# Mutating a minibinder against a Thiomonas DUF934 protein

The target was a DUF934 domain-containing protein from an unclassified Thiomonas.

Target sequence: MKFIDSSRDPWVAHDPAAQQAGQAPAYALLALQDWLGLERSQRQQLSRGSRVGLVLPNDFEVEALEAELPALALLALQFPKWTDGRAYTQARLLRLRYRFAGELRATGQVLVDMLLPLARSGFDSAQLREDQDPLAARRALEFFPGHYQADARQPLQRPAGLAWAALAEAA

Starting minibinder: MKVKEIEKMIIEFVSERFEDVNVYIESYSLKGGRVLFFVDVYNDNGELIFVYQLLLDIDEDNKDEIKEFFENLEKRYKKYRR

Here is the predicted structure of the unmutated complex.
């Protein structure tokens, strides 16, 4: 898992109403509603000139985004509170059901203690809360490097007797 | 209530009320004595049908939170079966 350093992050907030497609950054990060407000041709034009990422509210049902996923390179999933687990559900659905291949980024109140369940949910990157120790973050993941089991990016074959199934719905 | 007791309650609830599904639970210790549960439900074809999370403070009485969780889980299951 990659930890985001804002001084080296290529993703730039982009408001399509304030700037036209010819001035979009190479890595354009849009609010969900701004993306959905574009006409299909405008979305296509933006995707030809830029890699497009979206910031998703954690109460957004990701099923509604299924048709858009091939055009998206990054989804930033939000933790307004570290105790609000809805973004884990979004990530697991995006990976396991909708097979999203782009970057999943954890943003907001992201603590070191969350890194293992974040990795198991299919997140590629995390923007840690400012008071979190990056060395502690690296150590936390070193004890559980890229598990070959049950994480959303590297699913295991389910055993028939004790296997189980999960489905998309944010709680 | 202990983590394994909560996991057992969830498995029993699903086993008693849901047909033709399999339940997978993972749990993670978080800050301040809280435990995050992932509850993934697959159908007999191995397709993911439900994904839930439940965050509990293990040192507190969680009866209302668990009751609400089970009510939501059953609502989604009934909608799936229709």
């Amino acid at each position: 898992m990659k930890f985001i350093d804002s001084s080296r992050d290529p993703w730039v907030a982009h408001d399509p109403a304030a700037q036209q497609a010819g001035q979009a950054p190479a890595y354009a990060l849009l609010a969900l509603q701004d993306w959905l407000g574009l006409e299909r041709s405008q979305r296509q034009q933006l995707s030809r000139g830029s890699r497009v990422g979206l910031v998703l509210p954690n109460d957004f049902e990701v099923e509604a985004l299924e048709a858009e996923l091939p055009a998206l390179a990054l989804l930033a999933l939000q933790f307004p509170k570290w105790t609000d687990g809805r973004a884990y559900t979004q990530a697991r659905l995006l990976r396991l059901r909708y097979r999203f291949a782009g970057e999943l980024r954890a943003t907001g109140q992201v603590l070191v203690d969350m890194l293992l369940p974040l990795a198991r949910s299919g997140f590629d990157s995390a923007q840690l809360r400012e008071d979190q120790d990056p060395l502690a973050a690296r150590r936390a993941l070193e004890f559980f490097p890229g598990h070959y089991q049950a994480d959303a990016r590297q699913p295991l074959q389910r055993p028939a007797g004790l296997a189980w199934a999960a489905l998309a719905e944010a709680a | 209530m202990k983590v394994k007791e909560i996991e057992k309650m969830i498995i029993e609830f699903v086993s008693e009320r849901f047909e033709d599904v399999n339940v997978y639970i993972e749990s993670y210790s978080l800050k301040g004595g809280r435990v995050l549960f992932f509850v993934d439900v697959y159908n007999d074809n191995g397709e993911l049908i439900f994904v839930y999370q439940l965050l509990l403070d293990i040192d507190e009485d969680n009866k209302d939170e668990i009751k609400e969780f089970f009510e939501n889980l059953e609502k989604r299951y009934k909608k799936y079966r229709r």

All structures were computed rather than measured, and so was every verdict on whether a mutation strengthened, weakened or maintained binding.

## 1. Tyrosine 42 to arginine

Mutating the binder's tyrosine 42 to arginine gave a design that ranked lower than the starting one. Tyr42, on the second strand, had rested against the target's Arg158, and the mutant could not be placed on the target with confidence. An aromatic ring can lie comfortably along an arginine, whereas a second positive charge may have repelled it. The starting design remained the incumbent, the best so far.

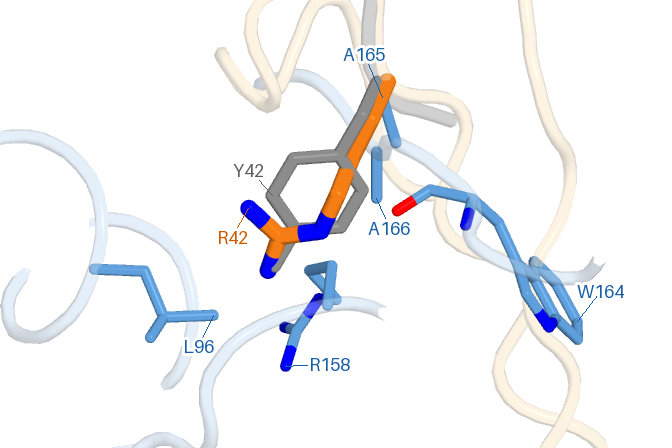
Tyrosine 42 to arginine, overlaid on the earlier design's pose near target Leu96, Arg158 and Trp164, with the old side chain gray, the new one orange and target residues blue. The close-ups each come from a single predicted structure, whose polar contacts are dashed; a bond that most other predictions lack is treated as absent in the text.

## 2. Valine 41 to phenylalanine

The design with valine 41 changed to phenylalanine also ranked lower and was dropped. This second-strand valine had made no consistent contact with the target, yet the mutant had no reliable pose, so the contacts offered no explanation. Neighbouring side chains on a strand point to opposite faces, and a bulky ring here may have disturbed the binder's own core.

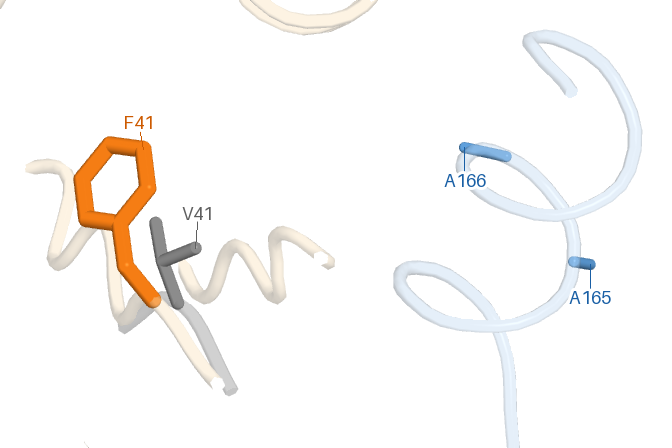
Valine 41 to phenylalanine, with target Ala165 and Ala166.

## 3. Tyrosine 28 to glutamate

Changing tyrosine 28 to glutamate sent the design far lower in the ranking. From the binder's first strand, Tyr28 had covered the target's Leu116, Pro117 and Arg120; with glutamate, no trustworthy pose emerged. An acid might look like a good partner for Arg120, but leucine and proline offer only nonpolar surface. Losing the ring over that patch probably cost more than a charge pair could repay, and Tyr28 stayed.

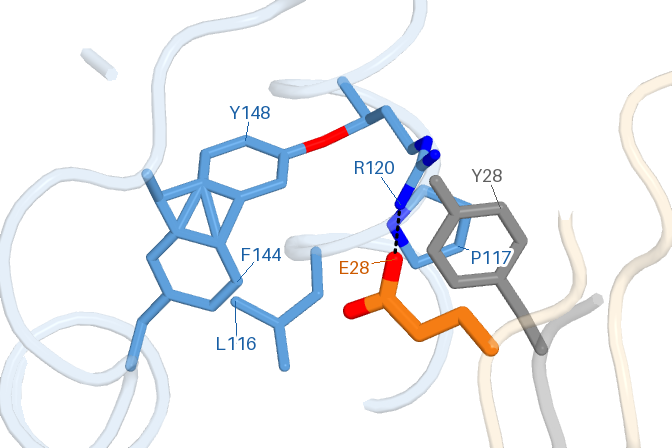
Tyrosine 28 to glutamate, with target Leu116, Pro117 and Arg120.

## 4. Leucine 36 to lysine

With leucine 36 mutated to lysine, the design ranked below the incumbent. Leu36, on the binder's second strand, had sat against the target's Tyr88 and Pro117, and the lysine version left the docking uncertain. Lysine has a long hydrocarbon stem, but its charged tip needs water or an acidic partner. This nonpolar spot probably provided neither, and the mutation was discarded.

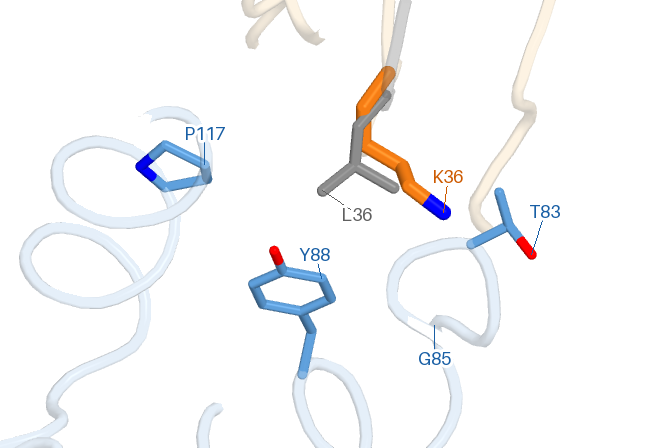
Leucine 36 to lysine, with target Thr83, Gly85, Tyr88 and Pro117.

## 5. Arginine 34 to tyrosine

Replacing arginine 34 with tyrosine produced a higher-ranking design. The binder's Arg34, on the second strand, had leaned on the target's Trp82. Tyr34 kept that contact and reached the target's Thr83 as well, while the binder shifted its position. A flat, relatively rigid ring plausibly covered this loop better than a flexible charged chain. This design became the incumbent.

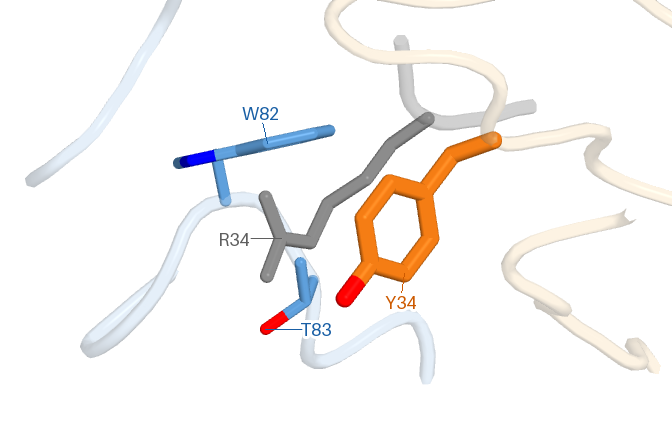
Arginine 34 to tyrosine, with target Trp82 and Thr83.

## 6. Phenylalanine 38 to proline and tyrosine 42 to phenylalanine

Together, phenylalanine 38 to proline and tyrosine 42 to phenylalanine ranked far lower, and neither was kept. The binder's Phe38 had lain against the target's Tyr88, Arg92 and Pro117, whereas Tyr42 no longer had a stable contact in the incumbent. The double mutant gave no dependable pose. Proline was the likelier cause, since it removed a central ring and lacks the backbone NH that strands use for pairing, but this design could not separate the mutations.

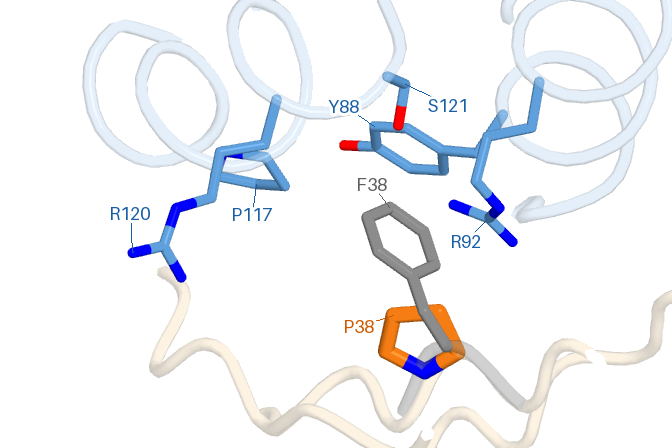
Phenylalanine 38 to proline, with target Tyr88, Arg92 and Pro117.

## 7. Phenylalanine 38 to glutamine

On its own, phenylalanine 38 to glutamine likewise ranked far below the incumbent. The ring that had met the target's Tyr88, Arg92 and Pro117 was gone, and the placement of the binder again became uncertain. Glutamine fits readily into a strand, so backbone disruption was a poor explanation this time. The shared feature of the proline and glutamine designs was the loss of a large nonpolar side chain, which suggested that the packing itself mattered. Phe38 was retained.

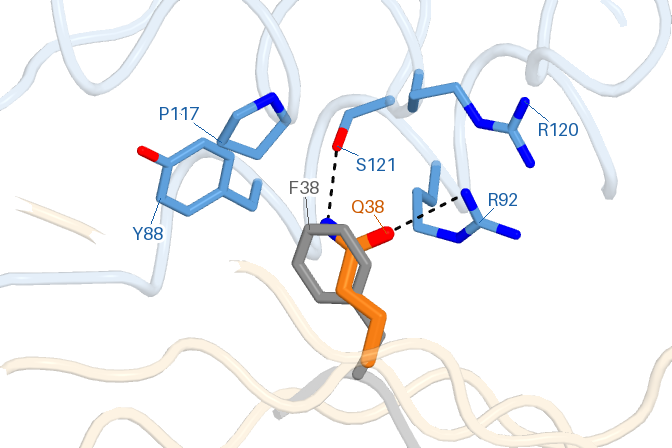
Phenylalanine 38 to glutamine, with target Tyr88, Arg92 and Pro117.

## 8. Isoleucine 11 to arginine

The ranking stayed about level when isoleucine 11 was mutated to arginine. Ile11, in the binder's first helix, had only grazed the target's Ala166 and Leu167, and Arg11 made no lasting contact. The pose moved, but such a marginal contact apparently had little to lose. The incumbent was unchanged.

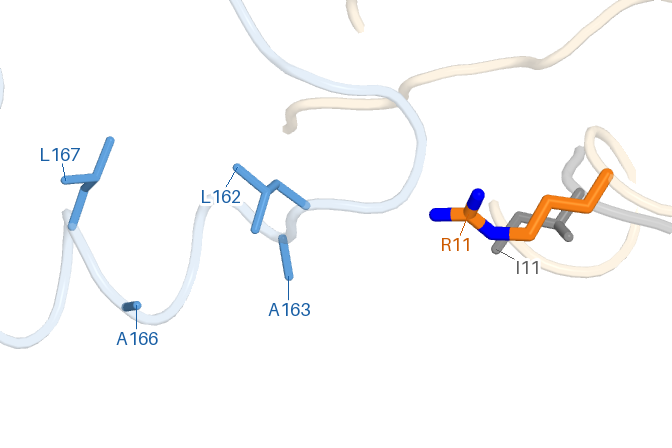
Isoleucine 11 to arginine, with target Leu162, Ala166 and Leu167.

## 9. Leucine 55 to methionine

Mutating leucine 55 to methionine lifted the design far higher. Both side chains, on the binder's third strand, packed against the target's Thr83, so the local contacts did not account for the size of the gain. However, the binder resettled, and its Asp40 gained a salt bridge to the target's Arg158. Methionine is unbranched and more pliable than leucine, and it may have allowed the whole sheet to sit more favorably. Met55 joined Tyr34 in the new incumbent.

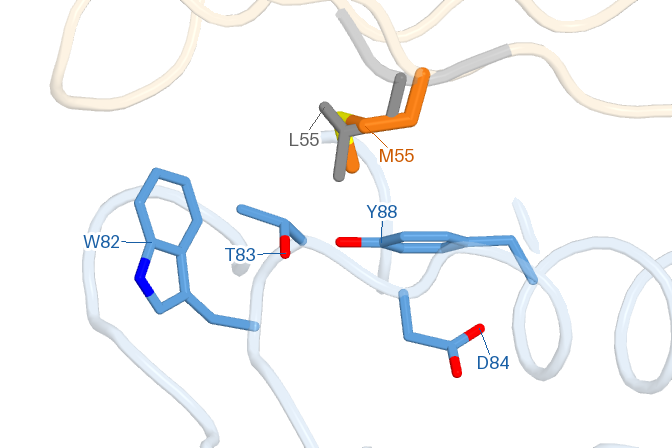
Leucine 55 to methionine, with target Trp82, Thr83, Asp84 and Tyr88.

## 10. Aspartate 40 to glutamate

Aspartate 40 to glutamate ranked higher again. On the second strand, the binder's Asp40 had formed salt bridges with the target's Arg92 and Arg158, and Glu40 preserved them. The pose adjusted and contacts appeared elsewhere: binder Glu26 paired with target Arg92, binder Leu48 met target Leu93, and binder Gln53 met target Thr89. Glutamate carries the same charge one carbon farther out, which probably let it hold the arginines while the surrounding surfaces fitted more closely. The mutation was carried forward.

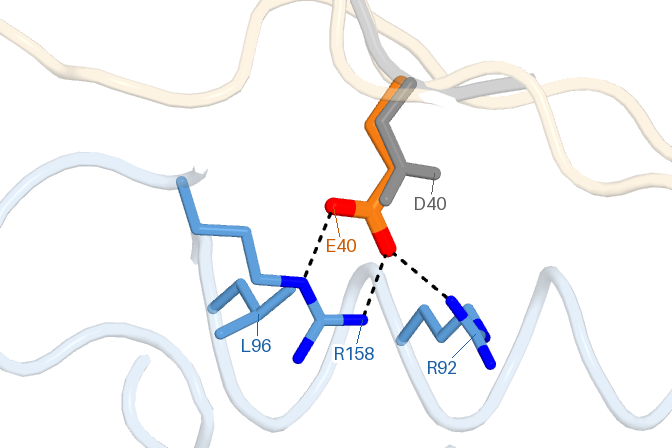
Aspartate 40 to glutamate, with target Arg92, Leu96 and Arg158.

## 11. Glutamate 26 to tyrosine and isoleucine 49 to tryptophan

A design combining glutamate 26 to tyrosine with isoleucine 49 to tryptophan ranked about even with the incumbent. The binder's first-strand Glu26 had made salt bridges to the target's Arg92 and Arg120, while Tyr26 merely brushed Arg92. On the third strand, Ile49 had lightly touched the target's Arg97, and Trp49 made similarly faint contact with Arg97 and Leu93. As the pose shifted, binder Phe38 traded target Arg92 for Thr89.

Either the Glu26 salt bridges contributed little or other changes offset their loss. Neither mutation was adopted.

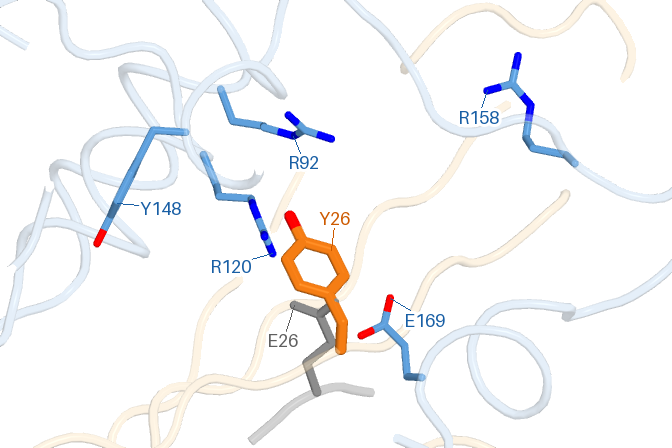
Glutamate 26 to tyrosine, with target Arg92, Arg120 and Arg158.

## 12. Tyrosine 28 to phenylalanine and glutamine 53 to histidine

Pairing tyrosine 28 to phenylalanine with glutamine 53 to histidine ranked higher, making this design the incumbent. The binder's Phe28 covered the target's Leu116, Pro117 and Arg120 just as tyrosine had. Taken with the glutamate result, that suggested the ring mattered more than its hydroxyl.

On the third strand, Gln53 had rested on the target's Gly85 and Thr89. His53 kept these contacts, added packing on the target's Arg86 and hydrogen-bonded to the backbone of Gly85. Glycine leaves its backbone accessible, which suits a compact polar ring. Elsewhere, binder Leu48 gained contact with target Arg97, and binder Arg76 lost its salt bridges to target Glu61 and Glu63. Histidine made the more visible difference, but neither mutation was tested alone, so the credit belonged to the pair.

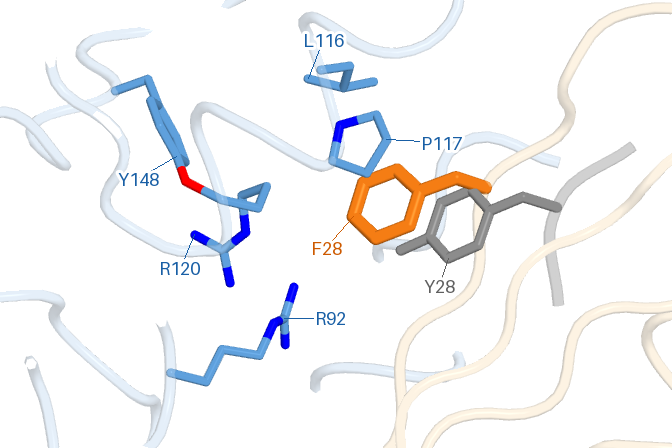
Tyrosine 28 to phenylalanine, with target Leu116, Pro117 and Arg120.

## 13. Tyrosine 52 to arginine

Turning tyrosine 52 into arginine left the ranking essentially unchanged. Either residue at this third-strand position only skimmed the target's Thr89, probably because it pointed away from the main contact face. With a shift in pose, binder Arg76 regained its salt bridge to target Glu61 and binder Leu48 lost touch with target Arg97. The exchange brought no clear benefit, and Tyr52 remained.

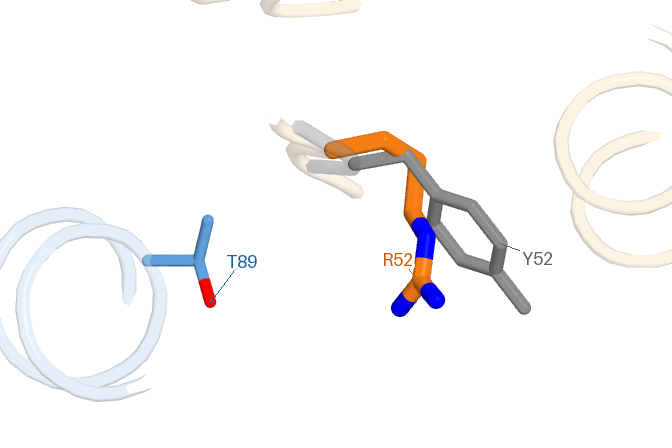
Tyrosine 52 to arginine, with target Thr89.

## 14. Isoleucine 25 to valine and leucine 36 to phenylalanine

Isoleucine 25 to valine together with leucine 36 to phenylalanine ranked lower. Position 25, on the binder's first strand, had no regular target contact before or after. Leu36 had packed on the target's Tyr88 and Pro117, whereas Phe36 kept Tyr88, left Pro117 and spread over Thr83, Asp84 and Gly85. The binder moved, its Tyr34 losing target Thr83 while its Leu30 gained target Asp113 and its Tyr42 gained target Arg158.

The larger ring may have displaced its neighbour and fitted less well despite touching more of the target, although the valine could also have affected the binder's core. Both mutations were set aside.

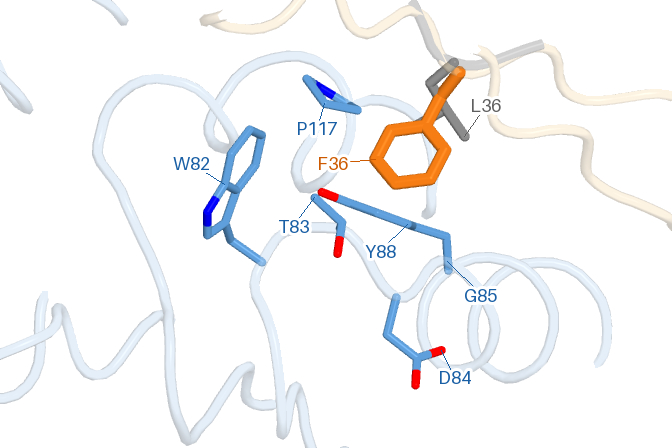
Leucine 36 to phenylalanine, with target Thr83, Asp84, Gly85, Tyr88 and Pro117.

## 15. Serine 29 to alanine

Serine 29 to alanine ranked on a par with the incumbent and was not kept. Neither side chain engaged the target consistently from this spot on the binder's first strand, so the hydroxyl seemed dispensable. A backbone hydrogen bond between binder Ile49 and target Arg97 disappeared without an evident cost.

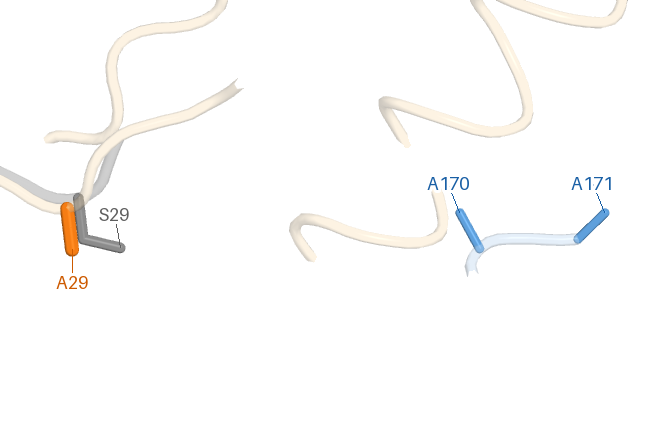
Serine 29 to alanine, with target Ala170 and Ala171.

## 16. Arginine 17 to lysine

Swapping arginine 17 for lysine made no appreciable difference to the ranking. This position in the binder's first helix made no steady contact with the target in either design, and the mutation preserved its positive charge. The incumbent stood.

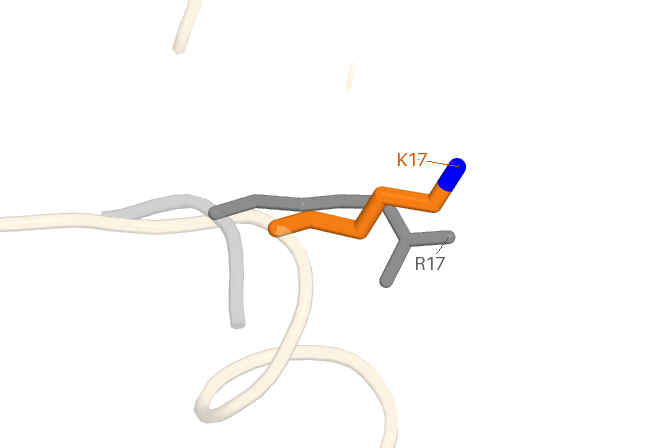
Arginine 17 to lysine, with no target residue near enough to be drawn.

## What the predictions favored

The best design was design 12, which carried Phe28, Tyr34, Glu40, His53 and Met55. It ranked far higher than the start, and its interface was predicted with confidence.

Final minibinder: MKVKEIEKMIIEFVSERFEDVNVYIESFSLKGGYVLFFVEVYNDNGELIFVYHLMLDIDEDNKDEIKEFFENLEKRYKKYRR

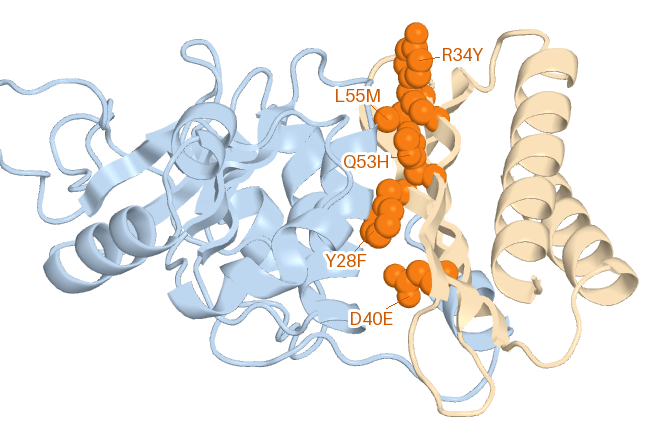
The whole final complex, with the target pale blue, the binder pale orange and the side chains that differ from the start as orange spheres.

The predictions favored a binder sheet with a nonpolar centre. That meant an aromatic ring at binder position 28 over the target's Leu116, Pro117 and Arg120, phenylalanine at 38 against the target's Tyr88 and Arg92, and leucine at 36 against the target's Tyr88 and Pro117. The binder's Leu48 and Val51 extended this packing around the target's Leu93, though neither was varied.

At the target's Trp82 and Thr83 loop, the preferred binder residues were tyrosine at 34 and a flexible methionine at 55. The target's Arg92 and Arg158 were better matched by glutamate than aspartate at binder position 40, while the need for an acid at 26 was less clear. Histidine at 53 offered a hydrogen bond to the target's Gly85 backbone, with the caveat that it was only tested alongside Phe28.

The predictions disfavored putting glutamate at binder position 28, lysine at 36 or glutamine at 38, and likewise arginine at 42 near the target's Arg158. Extra bulk at 41 also ranked lower, as did the paired designs containing proline at 38 or phenylalanine at 36. Mutations at the peripheral positions 11, 17, 29 and 52 did little to predicted binding, so this target appeared to reward uncharged packing in the middle of the sheet with a well-placed acid beside its arginines.